# Nanobody design against an Atopococcus tabaci post-transcriptional regulator

Target sequence, possibly a single domain of the regulator: MTVPLDRDYPMYQDWLKLKASEFTRLGYAKINEKDLWEYLFTYRWKKGRPKRYHQAVKEIMRITVNDYFNFETIKAQVYDVKPMNELDLEGLI

Starting nanobody (VHH) sequence: QVQLVESGGGLVQAGDSLRLACAASGITLDNYGVGWFRQAPGKEREYIARITRVMGVTYYADSVKGRYTISRDNAKNTAYLQMNSLKPEDTANYYCAASEFSNYYSSPGAYDYWGQGTQVTVSS

Modelled complex:
Amino acid sequence: MTVPLDRDYPMYQDWLKLKASEFTRLGYAKINEKDLWEYLFTYRWKKGRPKRYHQAVKEIMRITVNDYFNFETIKAQVYDVKPMNELDLEGLI
Amino acid sequence: QVQLVESGGGLVQAGDSLRLACAASGITLDNYGVGWFRQAPGKEREYIARITRVMGVTYYADSVKGRYTISRDNAKNTAYLQMNSLKPEDTANYYCAASEFSNYYSSPGAYDYWGQGTQVTVSS
Repeated sequence: MTVPLDRDYPMYQDWLKLKASEFTRLGYAKINEKDLWEYLFTYRWKKGRPKRYHQAVKEIMRITVNDYFNFETIKAQVYDVKPMNELDLEGLI
Repeated sequence: QVQLVESGGGLVQAGDSLRLACAASGITLDNYGVGWFRQAPGKEREYIARITRVMGVTYYADSVKGRYTISRDNAKNTAYLQMNSLKPEDTANYYCAASEFSNYYSSPGAYDYWGQGTQVTVSS
């Protein structure tokens, strides 16, 4: 099963696809909607995601190619994926 | 339907070099992050190296840093692990793995597809 998945991902998936299409038109076809979700879920929103739907959509539509490239190069500060916390609740205590 | 097949393993002497290949079918490997792991008898599977999906940024475990190089050839749908200055402690079964996410995955649990492994044996 592919991670990270989150219950809110389907809610934003079409917006993420729209943003990925924009990146494709700018010449960055390798960045897809799952990449943008990974960036948001594990990095930009790790302190908390927007509580209101339209605020979250606004943040999605403002993602730049440079935002994503900076995310990919941040090696030492990024953990193994945030879904580990969800798995930790089930598997650890 | 998805298959990763490692090749290029064998018996070599300490100090030798060896190049492993991981040929993919059923997926376009360029769309995946690729990792290499190894497992010596009686030990847990050890992360060695990975290459990220979008930018191709490479990362290495300290145990192999400076000696191993991960790369890929998109035209051949194949990833490679160049291993130089091999030591007896590098003896292990080597596995390639692929993940849909280009995050910083060094954990085996983050990989969706795995190869069957290729044995590397380094004699003194």

The site on the target is mostly helical. It mixes acidic residues (Asp35, Glu38, Glu72, Asp80) with lysines (Lys30, Lys34, Lys75, Lys82) and aromatic or small nonpolar side chains (Tyr68, Phe69, Phe71, Ala76, Tyr79). The starting nanobody has no reliable pose on the target.

All structures and binding outcomes here are computed, with no experimental measurement behind them. Each variant is compared with the parent sequence, meaning the best design so far. Numbering runs sequentially along each chain, and CDR1 to CDR3 are the nanobody's binding loops.

## Arg53Trp/Met55Asn/Tyr104Leu/Ser106Lys

Arg53Trp/Met55Asn/Tyr104Leu/Ser106Lys scores below the starting sequence. CDR2 loses a positive charge and gains an aromatic ring, while CDR3 does the reverse. Neither design docks convincingly, so contacts cannot explain the difference.

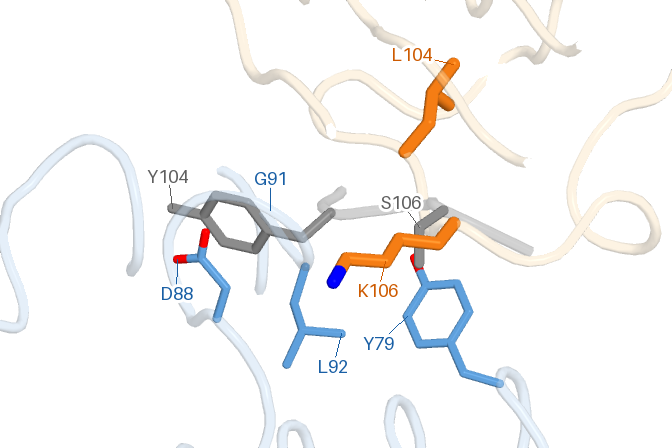
Tyr104Leu/Ser106Lys near target Tyr79, Asp88 and Leu92, with the old binder laid onto the new pose (old side chains gray, new orange, target blue). Here and below, any dashes link polar atoms that lie close in one sampled model; the text counts only contacts that most of the models share.

## Arg50Lys/Phe101Arg/Tyr105Gly

Arg50Lys/Phe101Arg/Tyr105Gly is predicted to be helpful and becomes the parent sequence. A defined pose emerges, in which CDR2 Lys50 forms a salt bridge with target Asp80, rests against target Ala76 and hydrogen-bonds to that alanine's backbone. In CDR3, Arg101 has no stable partner and Gly105 only grazes target Tyr79. Added positive charge and reduced bulk may suit this acidic surface, but the three effects cannot be separated.

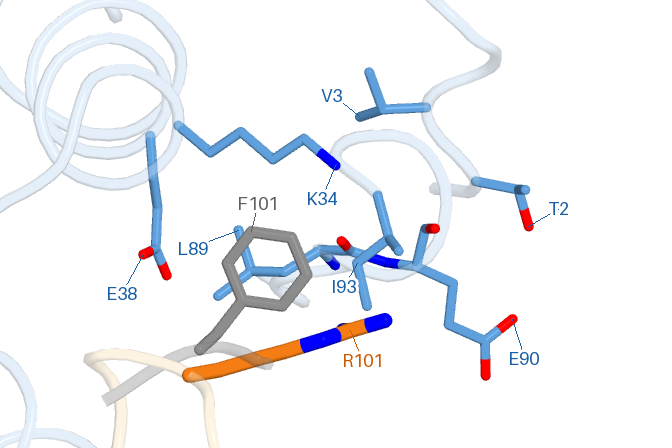
Phe101Arg with target Lys34, Glu38 and Glu90.

## Val54Ile/Tyr59Trp/Gly105Ala

Val54Ile/Tyr59Trp/Gly105Ala is predicted to be harmless, scoring about level with the parent sequence, and is not kept. As the pose shifts, binder residue 54 keeps target Ile31 but trades Phe69 and Glu72 for Lys30 and Tyr68. Binder residue 59 keeps target Gln77 and swaps Ala76 for Tyr79, while Ala105 makes no lasting contact. Gains and losses appear to cancel.

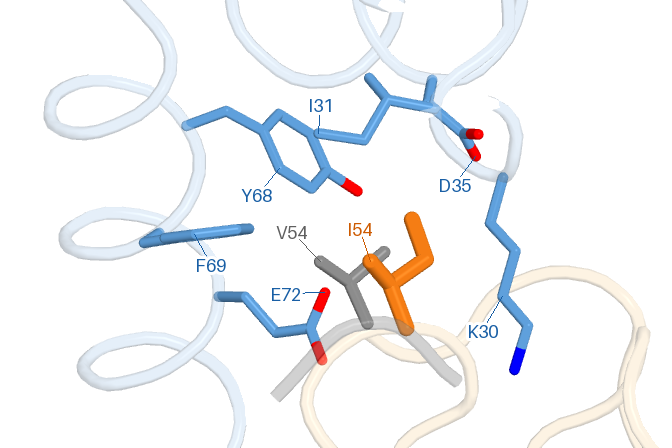
Val54Ile among target Lys30, Ile31, Tyr68, Phe69 and Glu72.

## Thr52Tyr/Tyr104Trp

Thr52Tyr/Tyr104Trp scores below the parent sequence. Both original binder residues lie against target Glu72, and Thr52 hydrogen-bonds to it. Enlarging both may crowd that spot, though the variant's pose is too uncertain to tell.

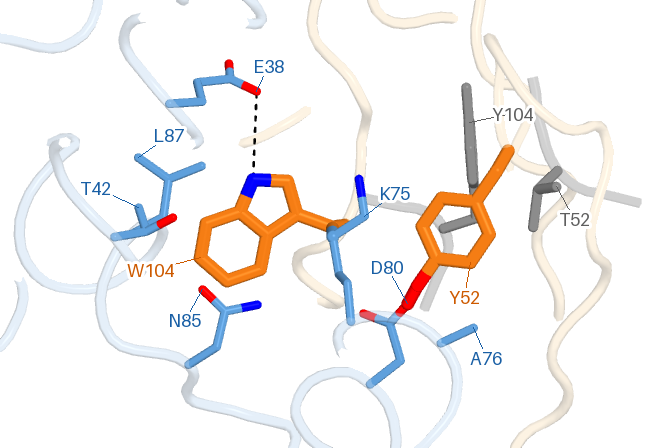
Thr52Tyr/Tyr104Trp with target Glu38, Lys75, Ala76 and Asp80.

## Arg53Tyr/Arg101Trp/Ser106Asn

Arg53Tyr/Arg101Trp/Ser106Asn is predicted to be very harmful. Binder Arg53 normally pairs with target Asp35 and hydrogen-bonds to the backbone of target Lys30, whereas Ser106 is peripheral. No dependable pose remains, plausibly because two positive charges are removed near an acidic patch.

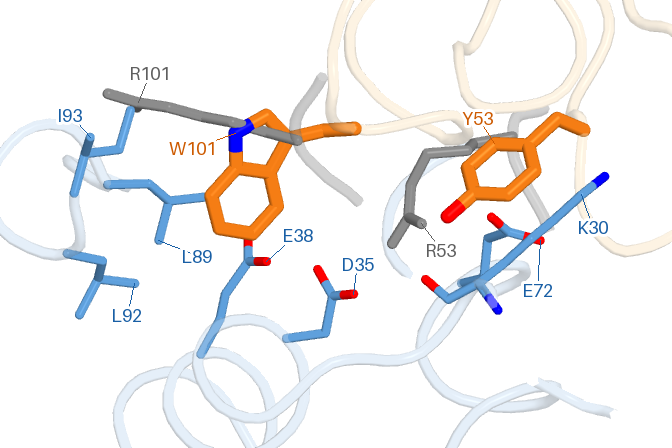
Arg53Tyr/Arg101Trp laid onto the earlier design's pose, with target Lys30, Asp35 and Glu38.

## Asn31Asp/Tyr104Trp

The Asn31Asp/Tyr104Trp variant scores below the parent sequence. Before the change, CDR1 Asn31 brushes target Lys30 and CDR3 Tyr104 leans on target Glu72. An aspartate could in principle attract that lysine, but the docking becomes uncertain and the cause stays open.

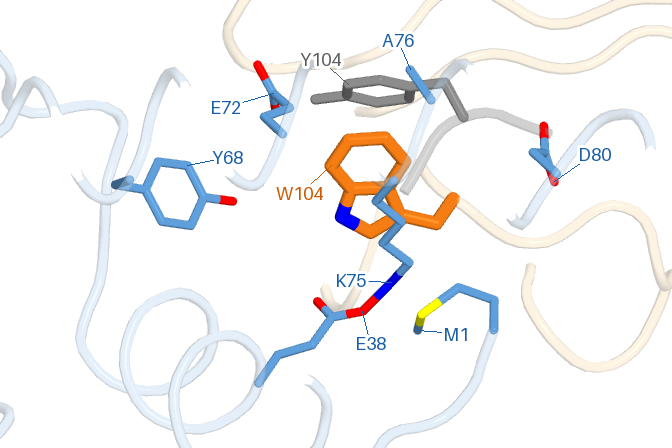
Tyr104Trp with target Glu38, Tyr68, Glu72 and Lys75.

## Arg101Leu/Tyr104Asn

Arg101Leu/Tyr104Asn is predicted to be harmful. CDR3 gives up a positive charge and the ring that lies against target Glu72. Either loss could account for the lack of a settled pose.

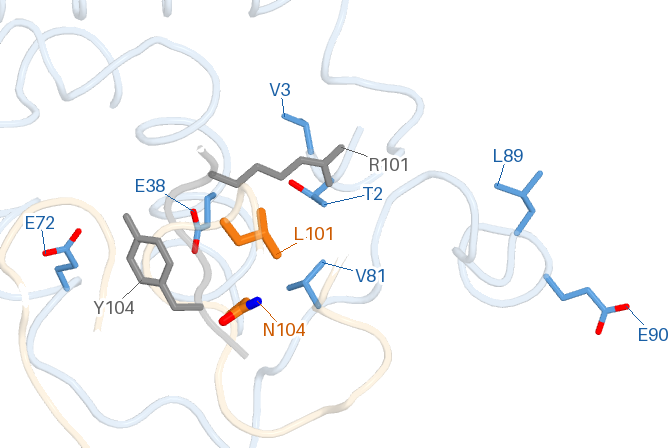
Arg101Leu/Tyr104Asn with target Glu38, Glu72 and Leu89.

## Lys50Arg/Arg101Phe/Asn103Gly/Ser106Arg

Lys50Arg/Arg101Phe/Asn103Gly/Ser106Arg scores far below the parent sequence. It reverses two of the changes that first gave a defined pose, including the lysine paired with target Asp80, and that pose disappears. Binder Asn103 and Ser106 only skim the target, so the reversions are the likelier cause, though neither is isolated.

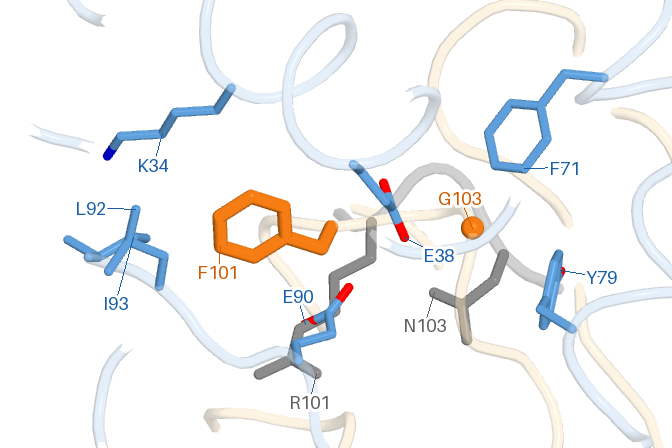
Arg101Phe/Asn103Gly with target Lys34, Glu38, Phe71 and Tyr79.

## Lys50Val/Thr52Gly/Asn103His

Lys50Val/Thr52Gly/Asn103His is predicted to be harmful. Valine cannot form the salt bridge to target Asp80, and glycine has no hydroxyl for target Glu72. Histidine replaces a marginal contact with target Lys75 and Tyr79. The binder cannot be placed reliably, perhaps for want of those polar CDR2 links.

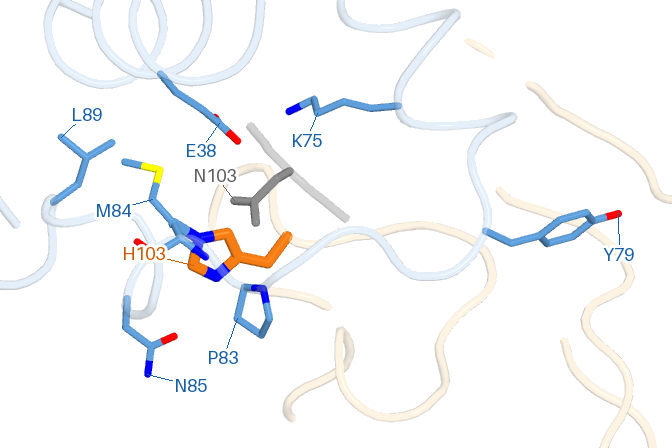
Asn103His with target Glu38, Lys75 and Tyr79.

## Arg53Glu/Met55Phe/Arg101Ser

With Arg53Glu/Met55Phe/Arg101Ser, the design scores far below the parent sequence. An acid replaces the partner of target Asp35, which probably turns attraction into repulsion. The binder also loses a second arginine and exchanges the flexible methionine against target Phe69 for a rigid ring. No clear pose survives.

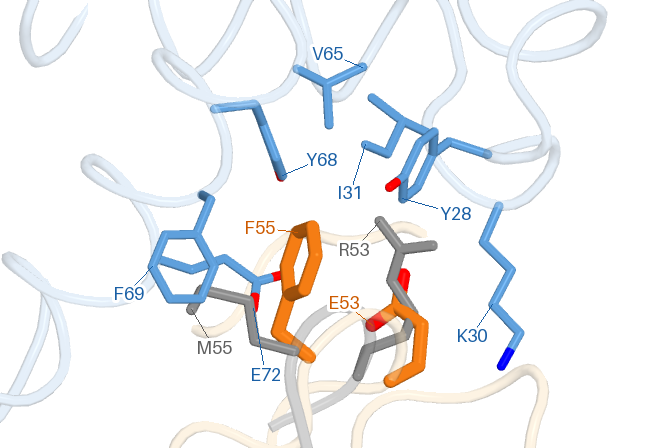
Arg53Glu/Met55Phe with target Lys30, Tyr68, Phe69 and Glu72.

## Arg101Pro/Ser102Glu

Arg101Pro/Ser102Glu is predicted to be strongly harmful. Binder Ser102 hydrogen-bonds to target Glu38 and Tyr68 in the parent sequence, while the variant has no trustworthy placement. Glutamate may repel Glu38, and proline may distort CDR3 by restricting its backbone.

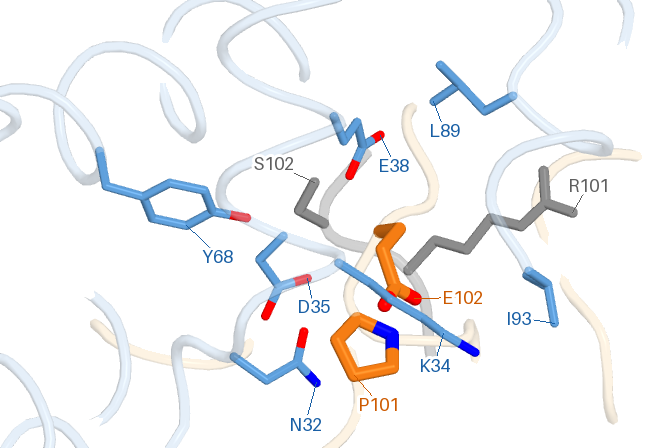
Arg101Pro/Ser102Glu laid onto the earlier design's pose, with target Asp35, Glu38 and Tyr68.

## Thr52Tyr/Arg101Lys/Tyr104Val

Thr52Tyr/Arg101Lys/Tyr104Val scores below the parent sequence. Lysine preserves the charge at binder position 101, but two side chains that meet target Glu72 change together. The docking is unresolved, so no single change can be blamed.

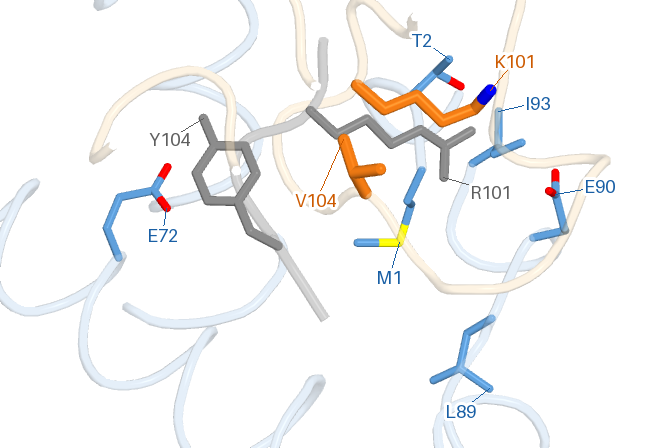
Arg101Lys/Tyr104Val with target Glu72, Leu89 and Glu90.

## Asp30Trp/Met55Leu/Tyr59Ser/Asn103Tyr

Asp30Trp/Met55Leu/Tyr59Ser/Asn103Tyr is predicted to be harmful. It removes the salt bridge from binder Asp30 to target Lys30 and the Tyr59 ring that covers target Ala76 and Gln77. It also alters the side chains facing target Phe69 and Tyr79. Any of these could leave the pose as uncertain as it is.

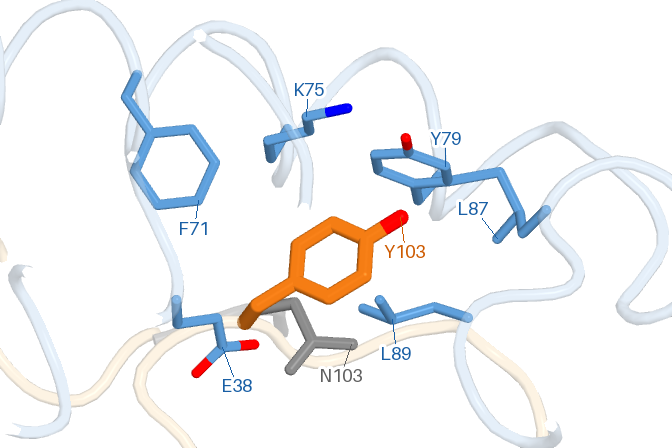
Asn103Tyr with target Phe71, Lys75 and Tyr79.

## Thr52Trp/Asn103Asp

Thr52Trp/Asn103Asp scores below the parent sequence. A bulky indole replaces the threonine bonded to target Glu72, and CDR3 gains a negative charge at a position grazing target Lys75 and Tyr79. Bulk or charge may be responsible, but there is no firm pose to check.

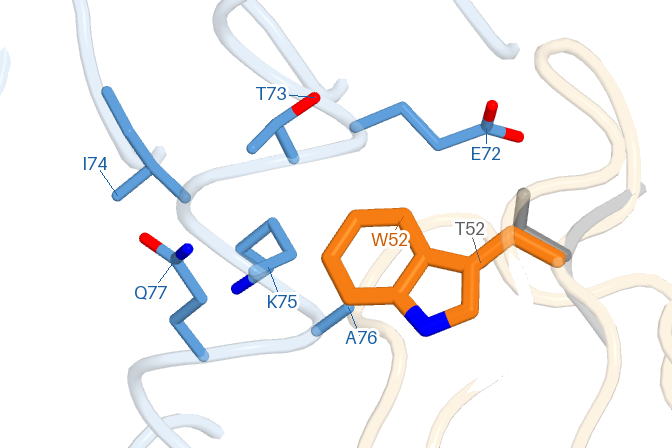
Thr52Trp laid onto the earlier design's pose, with target Glu72, Thr73 and Ala76.

## Thr52Tyr/Thr58Asn

Thr52Tyr/Thr58Asn scores far above the parent sequence and is carried forward. The pose shifts: where binder Thr52 engages target Glu72, Tyr52 lies against target Asp80 and hydrogen-bonds to it. Binder Tyr59 gains a bond to the Asp80 backbone and contact with target Lys82, although binder Lys65 also nears that like charge. Binder Lys50 leaves target Ala76, and Val54 loses its backbone bond to target Glu72.

Binder position 58 has no steady contact before or after, so tyrosine is the likelier contributor, though it is not isolated. Both earlier Thr52Tyr variants also replace Tyr104 and lack Asn58, suggesting that the benefit depends on context.

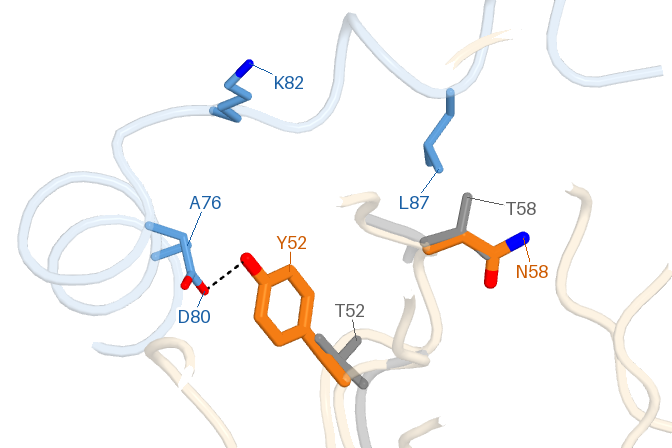
Thr52Tyr/Thr58Asn with target Ala76, Asp80 and Lys82, the old binder laid onto the new pose.

## Tyr52His/Gly105Asp

Tyr52His/Gly105Asp is predicted to be very harmful. In the parent sequence, target Asp80 hydrogen-bonds to binder Tyr52 and the Gly105 backbone, and pairs with Lys50. All these links vanish as the binder moves: His52 bonds to target Glu72, Asp105 rests on target Tyr79, and Val54 comes off target Phe69 and Glu72. Histidine may be too short to reach Asp80, and the new aspartate may repel it.

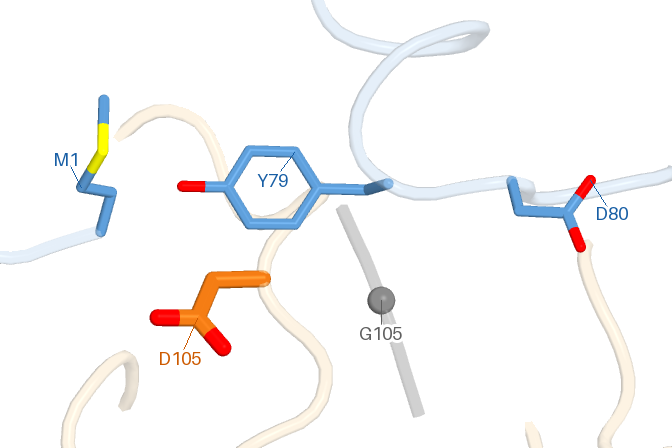
Gly105Asp with target Tyr79 and Asp80.

## Asn103Val/Gly109Ser

Asn103Val/Gly109Ser is predicted to be helpful and joins the parent sequence. Neither CDR3 position holds a steady target contact before or after, so the effect seems indirect. Binder Arg101 now lies along target Lys34 and Asp35 and bonds to the Lys34 backbone. Binder Lys65 escapes the like charge of target Lys82 but loses a salt bridge to target Glu86, and binder Tyr59 also parts from Lys82.

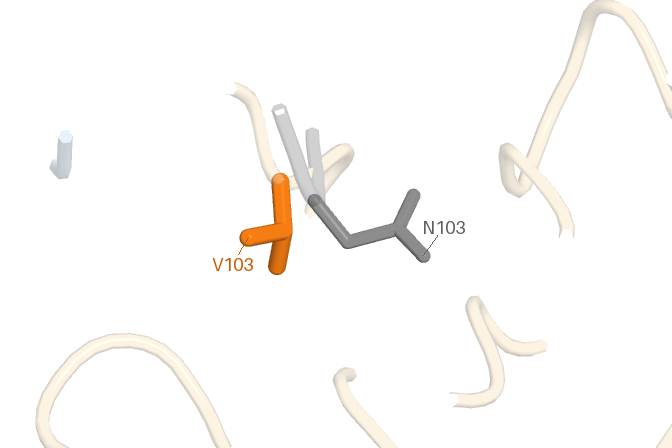
Asn103Val, with no target residue close enough to draw.

## Ser102Asn/Tyr104Asp

Ser102Asn/Tyr104Asp scores far below the parent sequence. Both original binder residues now hydrogen-bond to target Glu72, and Tyr104 also covers target Lys75, Ala76 and Tyr79. Aspartate removes that ring and would put one acid beside another, a plausible reason why no reliable pose remains.

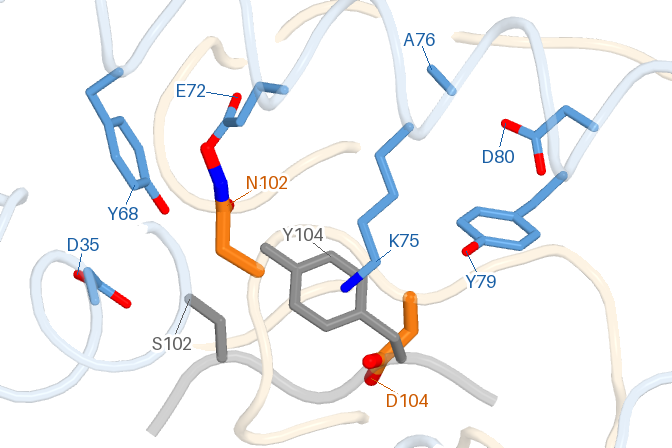
Ser102Asn/Tyr104Asp with target Glu72, Lys75, Ala76 and Tyr79.

## Asn31Asp/Gly33Ser/Tyr104Trp/Asp112Asn

Asn31Asp/Gly33Ser/Tyr104Trp/Asp112Asn scores above the parent sequence and is kept. Binder Trp104 hydrogen-bonds to target Glu38 in place of Glu72 and spreads across target Glu38, Phe71, Glu72, Lys75 and Tyr79. Binder residue 31 still only brushes target Lys30, and residues 33 and 112 remain without stable partners.

The broader ring is the visible gain, though the other changes may contribute. Asn31Asp/Tyr104Trp is predicted to be harmful in the earlier background, so the indole may need the shifted pose or its new companions.

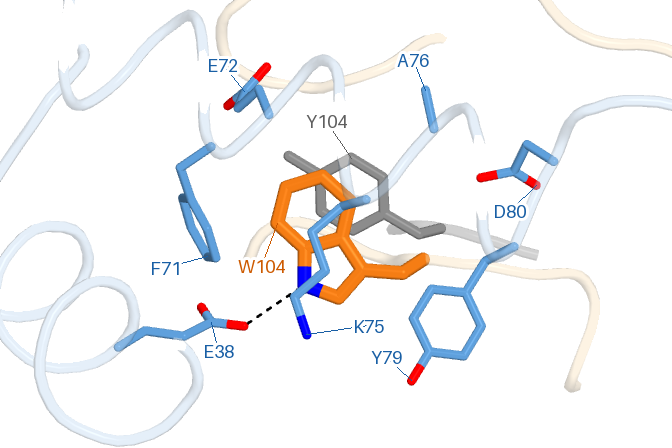
Tyr104Trp among target Glu38, Phe71, Glu72, Lys75 and Tyr79.

## The resulting design

This last variant is the best overall, scoring far above the start with a confidently predicted interface. It carries Asn31Asp/Gly33Ser/Arg50Lys/Thr52Tyr/Thr58Asn/Phe101Arg/Asn103Val/Tyr104Trp/Tyr105Gly/Gly109Ser/Asp112Asn.

Its sequence: QVQLVESGGGLVQAGDSLRLACAASGITLDDYSVGWFRQAPGKEREYIAKIYRVMGVNYYADSVKGRYTISRDNAKNTAYLQMNSLKPEDTANYYCAASERSVWGSSPSAYNYWGQGTQVTVSS

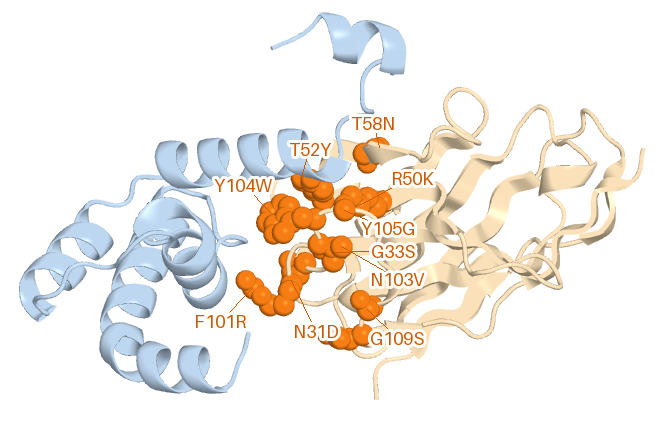
The whole final complex, with the target pale blue, the binder pale orange and side chains that differ from the start as orange spheres.

## What this target wants from a binder

The predictions favor positive charges and hydrogen-bond donors facing the target's acids. Binder Lys50, Tyr52 and the Gly105 backbone converge on target Asp80. Binder Arg53 pairs with target Asp35, and Arg101 with both Asp35 and Glu38. An acid fits at binder position 30, opposite target Lys30, although framework Arg72 leaves a like charge near that lysine.

The modelled packing favors aliphatic side chains at binder positions 54 and 55 against target Phe69, and an aromatic at 59 over target Ala76 and Asp80. Binder position 104 suits a large aromatic that can donate a hydrogen bond, with tryptophan favored only in the later background.

The predictions argue against acids at binder positions 53, 102, 104 and 105, against small side chains at 104, and against removing the charge at 50, 53 or 101. These preferences all come from combined changes, and positions 52 and 104 show that a residue rejected in one parent sequence can be worth retesting in another.